# A helical minibinder against a bacterial DUF2262 protein

The target is a bacterial protein containing a DUF2262 domain, and the sequence used here may be just one domain of it.

Target sequence: MSNIIYNEHEEAYELPYKLWDGMTTVRFYTENEETIIKNLSDIAVKLARLDGGRNTLAAMLIDDGFYEGGNADALAKGMKLRNVYVDIDDEETVVCFETGTEDGYMEGFVHVELFGELFEITGWAD

The site is mostly a surface of strands with adjoining loops, mixing aromatic side chains with many acidic ones. The binder, a 65-residue miniprotein, meets it chiefly through helices 3 and 4.

Starting binder: MIITSEDIKNNKEVVKEILKEEVEYLKKQGLNKKEILKFFKEKYKGLGDYYQYKIIKYAYKAIKQ

This is the structural model for those sequences.
């Protein structure tokens, strides 16, 4: 059983998870814990794809113009996760997250979805 | 009109239509993509990070249409 905790202030379930060499609180804005448990295998697959997709995402961000340095490896090493959410809808899980750099390589934080195996940029904000 | 977290939870398609109309209005006022997203970030900063993320997502998709 995973260490899922309900956060009353956020009105969300939380799961500590190791992503990009750091501990991250993954949040689920669902009505009950059972929905998370029923989808744990798909959630784990999607979070593993996020964890392993750092360099692919960095290259995509360079191609889309969010970073002008041209070095995907350097961007990938500097990228941090700010917020990670998992949406569960009709037996489909989507990992939603925000990423940026502390040193200002990127202005603000880029909003991204991992749907299936593909990253899609969904916005950005400071 | 102010979108609430309950609207996002329960009336997602209505929220998308409202944001589409607001985006079209802001485009007609001459705002570019960055300015529009900044507007929504500020307007909805009280919703918390998750629902603000949803607002930004729906606004961004409306900008691209």
């Amino acid at each position: 059983m995973s260490n899922i905790i309900y956060n009353e202030h956020e009105e969300a379930y939380e799961l500590p998870y190791k992503l990009w060499d750091g501990m991250t609180t993954v949040r689920f804005y669902t009505e009950n814990e059972e929905t998370i448990i029923k989808n744990l295998s798909d959630i784990a697959v999607k979070l593993a794809r996020l964890d392993g997709g750092r360099n692919t995402l960095a290259a995509m961000l360079i191609d889309d113009g969010f970073y002008e340095g041209g070095n995907a490896d350097a961007l990938a090493k500097g990228m941090k996760l700010r917020n990670v959410y998992v949406d569960i809808d009709d037996e489909e899980t989507v990992v939603c997250f925000e990423t940026g750099t502390e040193d200002g390589y990127m202005e603000g934080f880029v909003h991204v979805e991992l749907f299936g195996e593909l990253f899609e940029i969904t916005g950005w904000a400071d | 009109m102010i979108i609430t977290s309950e609207d996002i939870k329960n009336n997602k398609e209505v929220v998308k239509e409202i944001l589409k109309e607001e985006v079209e209005y802001l485009k007609k006022q001459g705002l570019n993509k960055k300015e529009i997203l900044k507007f929504f970030k500020e307007k909805y900063k009280g919703l918390g990070d998750y629902y603000q993320y949803k607002i930004i997502k729906y606004a961004y998709k409306a900008i691209k249409q």

All structures and outcomes here are unverified predictions from computation, and none is a measurement. Each variant is built on and compared with the parent sequence, the best design up to that point.

## Helix 3 and the target's C-terminal end

The first edit is K to Q at position 41. This lysine packs on target A125 and hydrogen-bonds to the backbone of D126, but lies near the positive R82. The predicted outlook for binding is positive. Glutamine keeps the hydrogen bond and packs on both A125 and D126, while binder K38 settles against target W124. Removing the repulsion probably helps, and the edit is carried forward.

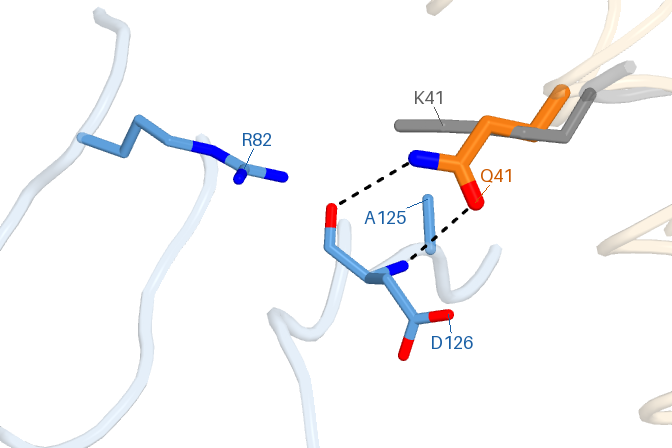
K to Q at position 41 near target R82, A125 and D126, with the old side chain gray, the new one orange and target residues blue. The close-ups each come from a single predicted structure, whose polar contacts are dashed; the text follows the consensus of the predictions, so the two can differ.

Next comes K to R at position 38, where the lysine packs on target W124. The variant shows improved binding in the model and becomes the parent sequence. Arginine keeps that packing and adds salt bridges to target E107 and D126, probably because its broad guanidinium group can serve both carboxylates.

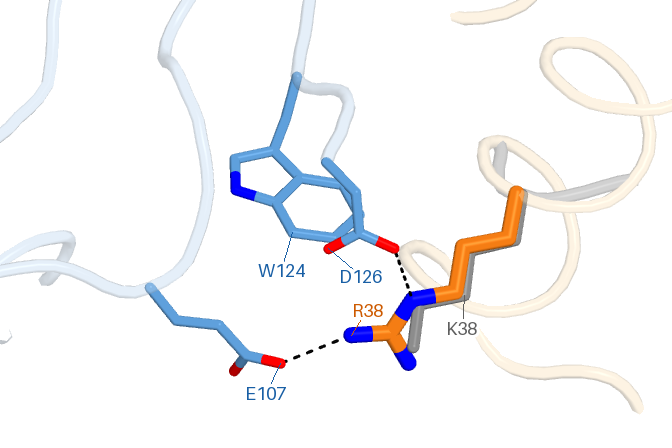
K to R at position 38, with target E107, W124 and D126.

## The loop and the start of helix 4

G to P at position 48 changes a loop residue with no steady target contact. Following this edit, the target is expected to be bound about as well as before. Proline packs on target E10, and binder D49 hydrogen-bonds to E10 through the backbone, though their negative charges come close. Binder K9 gains a salt bridge to target E11, while K54 loses its bridge to D87. The changes seem to cancel, and the parent sequence stays.

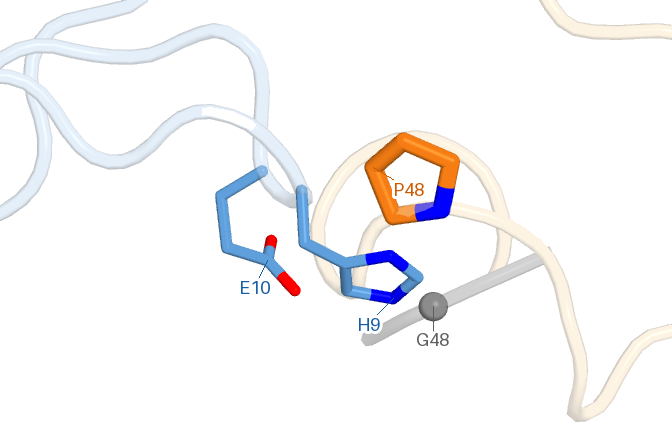
G to P at position 48, with target H9 and E10.

The next variant combines K to M at position 9, R to P at 38, Y to W at 50 and I to V at 56. K9 only grazes target E11, R38 bridges E107 and D126, and I56 packs on H111 and G123. Y50 lies on target Y29 and Y85 and hydrogen-bonds to D87. With these edits, predicted affinity falls sharply, and the binder cannot be placed reliably. Proline within helix 3 is a plausible culprit, but no edit is isolated.

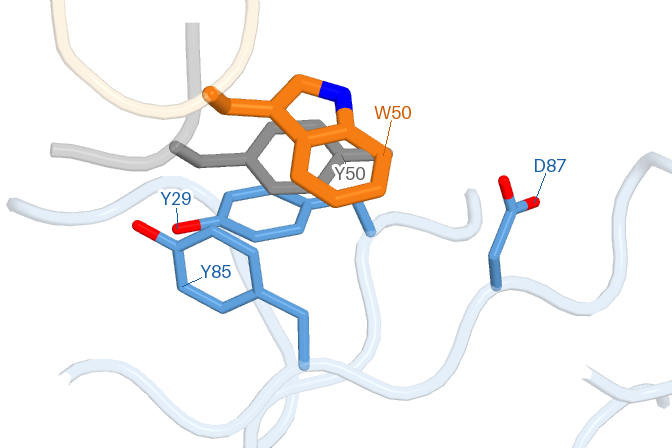
Y to W at position 50, with target Y29, Y85 and D87.

Y to F at position 50 removes just the hydroxyl that bonds to target D87. Taken alone, this variant is predicted to bind far less tightly than the parent sequence. The ring still packs on Y29 and Y85, and now on D87, but the hydrogen bond is gone, as is the backbone bond from binder D49 to target Y85. Those bonds may steady the start of helix 4 in this background.

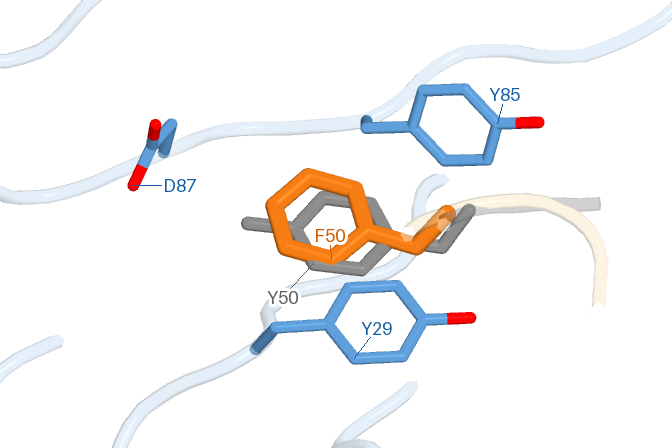
Y to F at position 50, with target Y29, Y85 and D87.

Y to F at position 50 then joins K to S at 34, R to F at 38 and K to I at 57. Besides the tyrosine's bond to target D87, the old residues supply salt bridges: K34 to E107, R38 to E107 and D126, and K57 to E113. The computed outlook is strongly negative, and no dependable binding arrangement emerges. Stripping so much positive charge from a face that meets acidic residues may contribute.

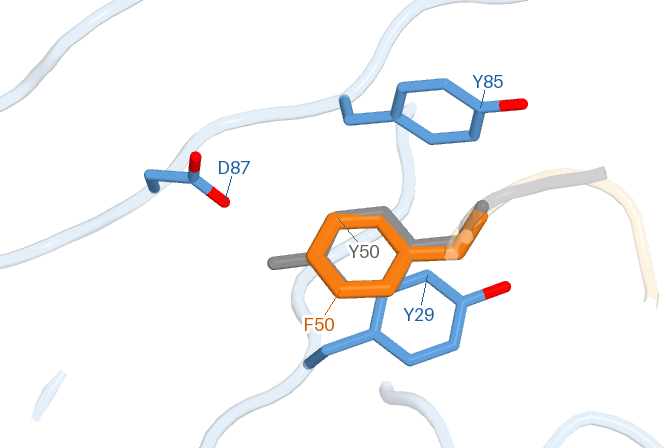
Y to F at position 50, with the variant laid onto the earlier design's pose beside target Y29, Y85 and D87.

## Helix 2 and the middle of the interface

E to K at position 24 reverses a charge on helix 2 that has no steady target contact. The variant shows essentially unchanged predicted binding and is not kept. The lysine finds no partner either, suggesting that positive charge does little away from the interface.

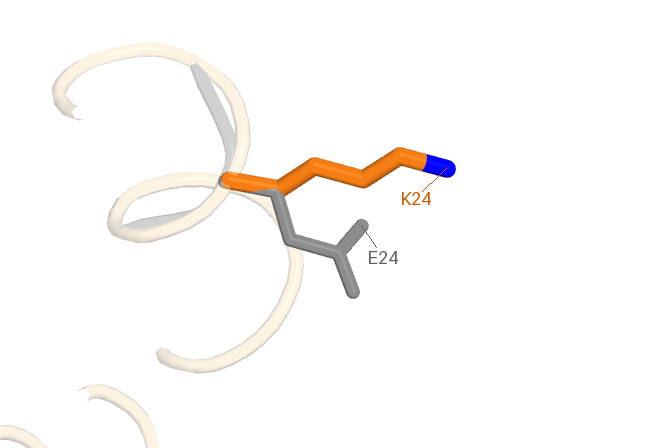
E to K at position 24, with no target residue close enough to be drawn.

Y to F at position 53 alters a helix 4 residue that packs on target Y85, C96, E98 and H111 and hydrogen-bonds to T122 and the backbone of V112. Following this edit, the target is predicted to be bound far worse. Phenylalanine keeps all that packing but neither hydrogen bond, so the hydroxyl probably anchors the helix to the strands.

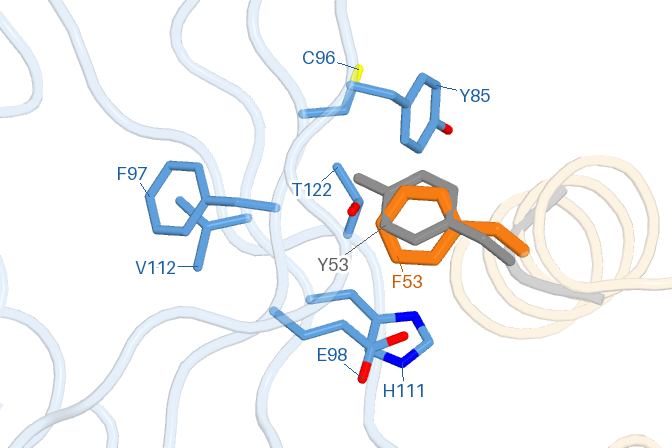
Y to F at position 53, with target Y85, C96, F97, E98, H111, V112 and T122.

Y to I at position 50 replaces the ring that rests on target Y29 and Y85 and bonds to D87. With isoleucine introduced, modelled affinity drops steeply, and the binder has no reliable placement. A short, branched side chain probably cannot cover the two target tyrosines as a flat ring does.

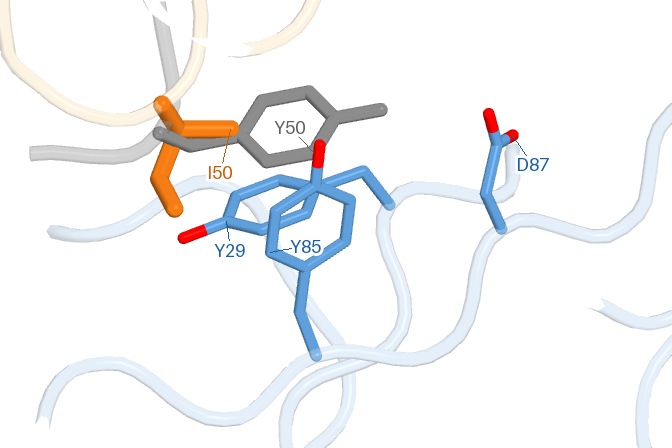
Y to I at position 50, with target Y29, Y85 and D87.

Another variant brings together M to N at position 1, K to M at 33, G to P at 48 and Y to F at 50. In the parent sequence only Y50 of these has steady contacts, with target Y29, Y85 and D87. This combination is predicted to bind more tightly, and all four edits are carried forward.

N1 stays clear of the target, M33 packs on target F66, P48 packs on E10, and F50 adds C96 to its contacts with Y29, Y85 and D87. Alone, the proline is predicted to be neutral and the phenylalanine very costly, so context matters. The altered loop may seat the ring differently, or M33 may compensate, but no single edit can take the credit.

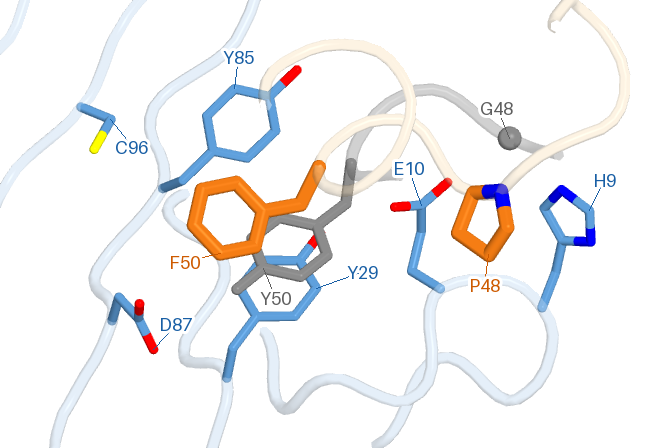
Y to F at position 50 and G to P at position 48, with target H9, E10, Y29, Y85, D87 and C96.

## Along helices 4 and 3

Y to F at position 60 changes a ring lying on target I121, T122 and G123. The predicted outlook is neutral, and the tyrosine stays. Phenylalanine makes the same contacts, which suggests that the hydroxyl contributes little here.

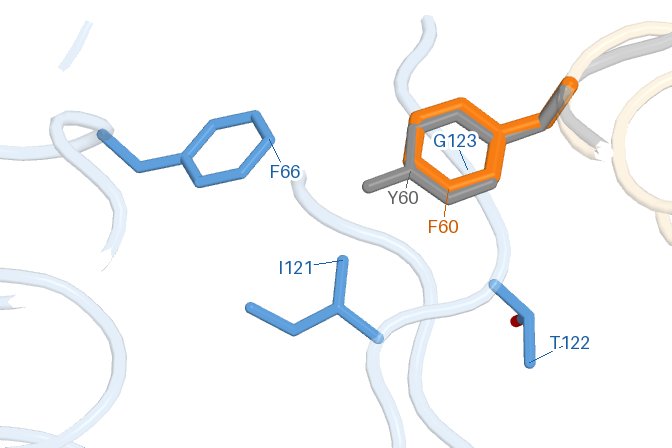
Y to F at position 60, with target F66, I121, T122 and G123.

K to H at position 57 replaces a lysine that bridges to target E113 and packs on T122. The variant shows about the same computed binding and is not adopted. Histidine keeps the packing without the salt bridge, so that bridge appears dispensable.

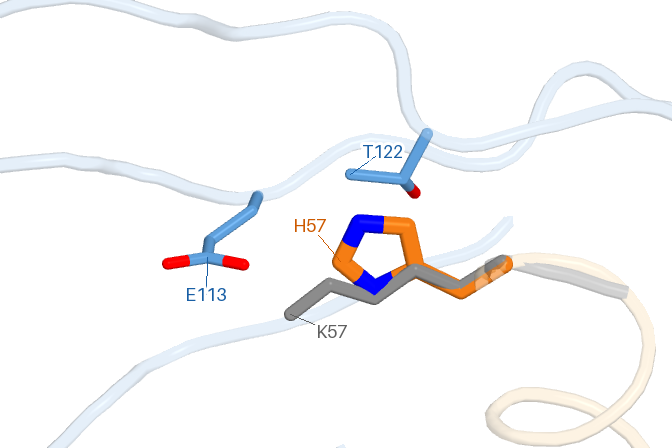
K to H at position 57, with target E113 and T122.

The next variant has K to A at position 34, R to K at 38, D to G at 49 and I to L at 56. K34 and R38 hold the target's E107 and W124, and R38 also reaches D126. D49 contacts target E10 and Y85 and bridges to R27, while I56 packs on H111 and G123. Following these edits, the target is expected to be bound far more weakly. Both bridges to E107 vanish, G49 keeps only the backbone bond to E10, and L56 misses G123. Glycine may also loosen helix 4, but the causes cannot be separated.

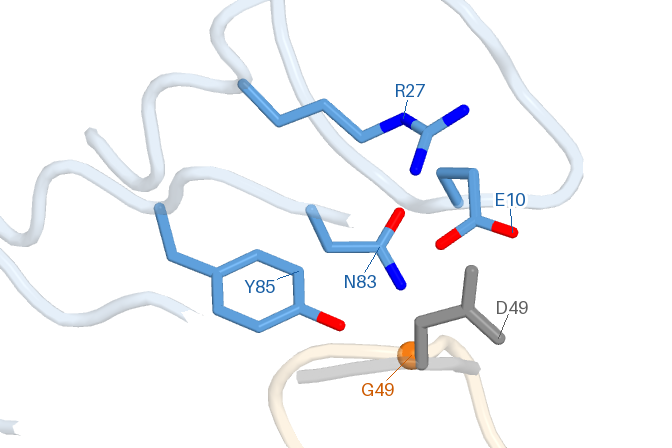
D to G at position 49, with target E10, R27, N83 and Y85.

K to Y at position 57 again replaces the lysine touching target E113 and T122. With tyrosine introduced, predicted affinity falls. It packs on T122 and lacks the salt bridge, just as histidine does, so the contacts do not explain the difference. The larger ring may fit less comfortably.

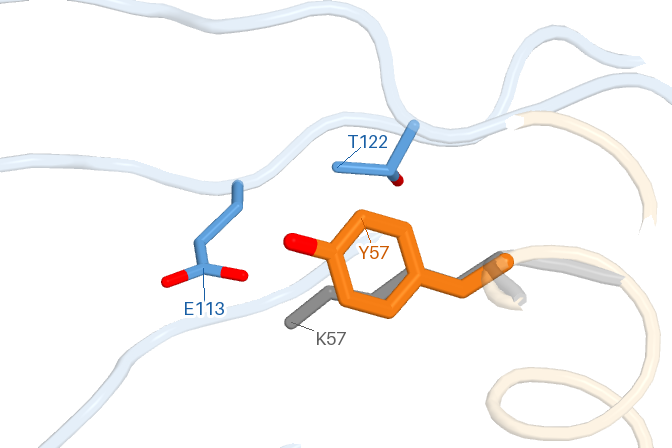
K to Y at position 57, with target E113 and T122.

P to K at position 48, F to H at 50, K to R at 54 and Y to M at 60 come together. P48 touches target E10, F50 covers Y29, Y85, D87 and C96, K54 bridges to D87, and Y60 lies along I121 to G123. This variant is expected to bind far less tightly, and the model settles on no convincing complex. Disturbing both ends of helix 4's contact surface could be responsible.

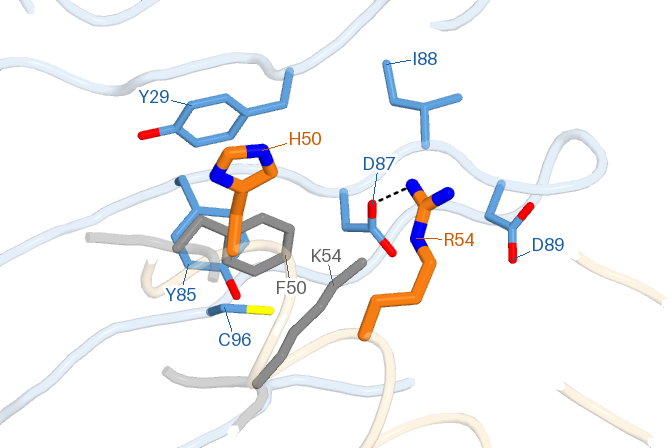
F to H at position 50 and K to R at position 54, with target Y29, Y85, D87, I88, D89 and C96.

Another set is K to Y at position 34, Q to N at 41, I to V at 56 and K to R at 57. The old residues respectively contact target E107 and W124, A125 and D126, H111 and G123, and E113 and T122. The predicted outlook is negative. Y34 packs on F66 and W124 but gives up the bridge to E107, while R57 preserves the lysine's contacts. The shorter N41 and V56 no longer reach D126 and G123, and any of these losses could matter.

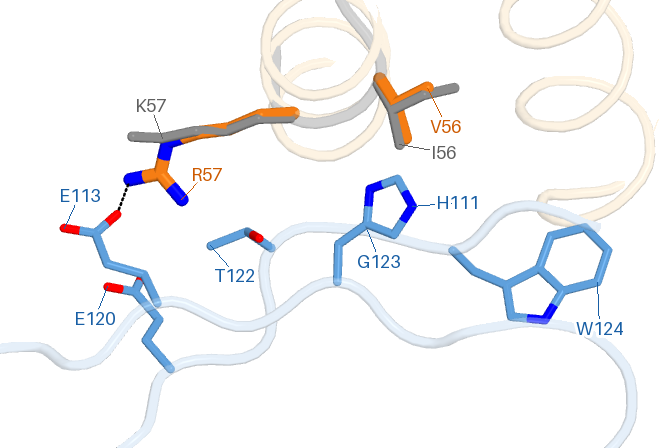
I to V at position 56 and K to R at position 57, with target H111, E113, E120, T122, G123 and W124.

R to F at position 38 replaces the arginine that packs on target W124 and bridges E107 and D126. The variant shows greatly reduced binding in the model. Phenylalanine only brushes D126 and does not pack on W124, which suggests that this spot needs a long, positive side chain.

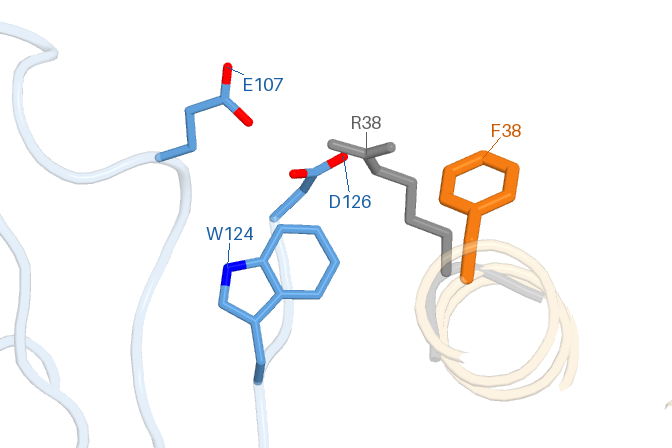
R to F at position 38, with target E107, W124 and D126.

## What the target wants from a binder

The best design carries N1, M33, R38, Q41, P48 and F50. It is predicted to bind far better than the starting design, with a confidently modelled interface.

Final binder: NIITSEDIKNNKEVVKEILKEEVEYLKKQGLNMKEILRFFQEKYKGLPDFYQYKIIKYAYKAIKQ

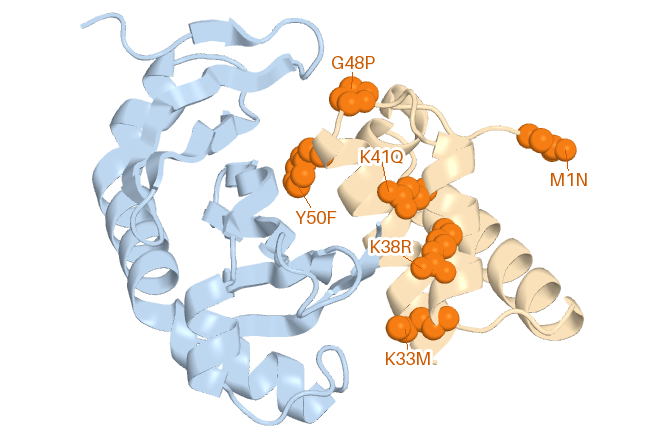
The whole final complex, with the target pale blue, the binder pale orange and side chains that differ from the start as orange spheres.

On helix 3, the predictions favor arginine at position 38, spanning target E107 and D126 beside W124, and a neutral glutamine at 41, near target R82. Binder K34 and L37 complete the packing around W124.

On helix 4, they favor tyrosine at 53, with its hydroxyl bonded to the target's strands, and a six-membered aromatic ring at 50, over target Y29 and Y85. Phenylalanine there is favored only in the company of N1, M33 and P48. Position 60 accepts tyrosine or phenylalanine, and 57 accepts lysine or histidine. Binder D49, K54 and I56 make useful-looking contacts, though none is tested alone.

The predictions argue against removing the hydroxyl at 53, placing isoleucine at 50, or putting phenylalanine at 38 or tyrosine at 57. Positive charge appears most valuable where it directly meets the target's carboxylates.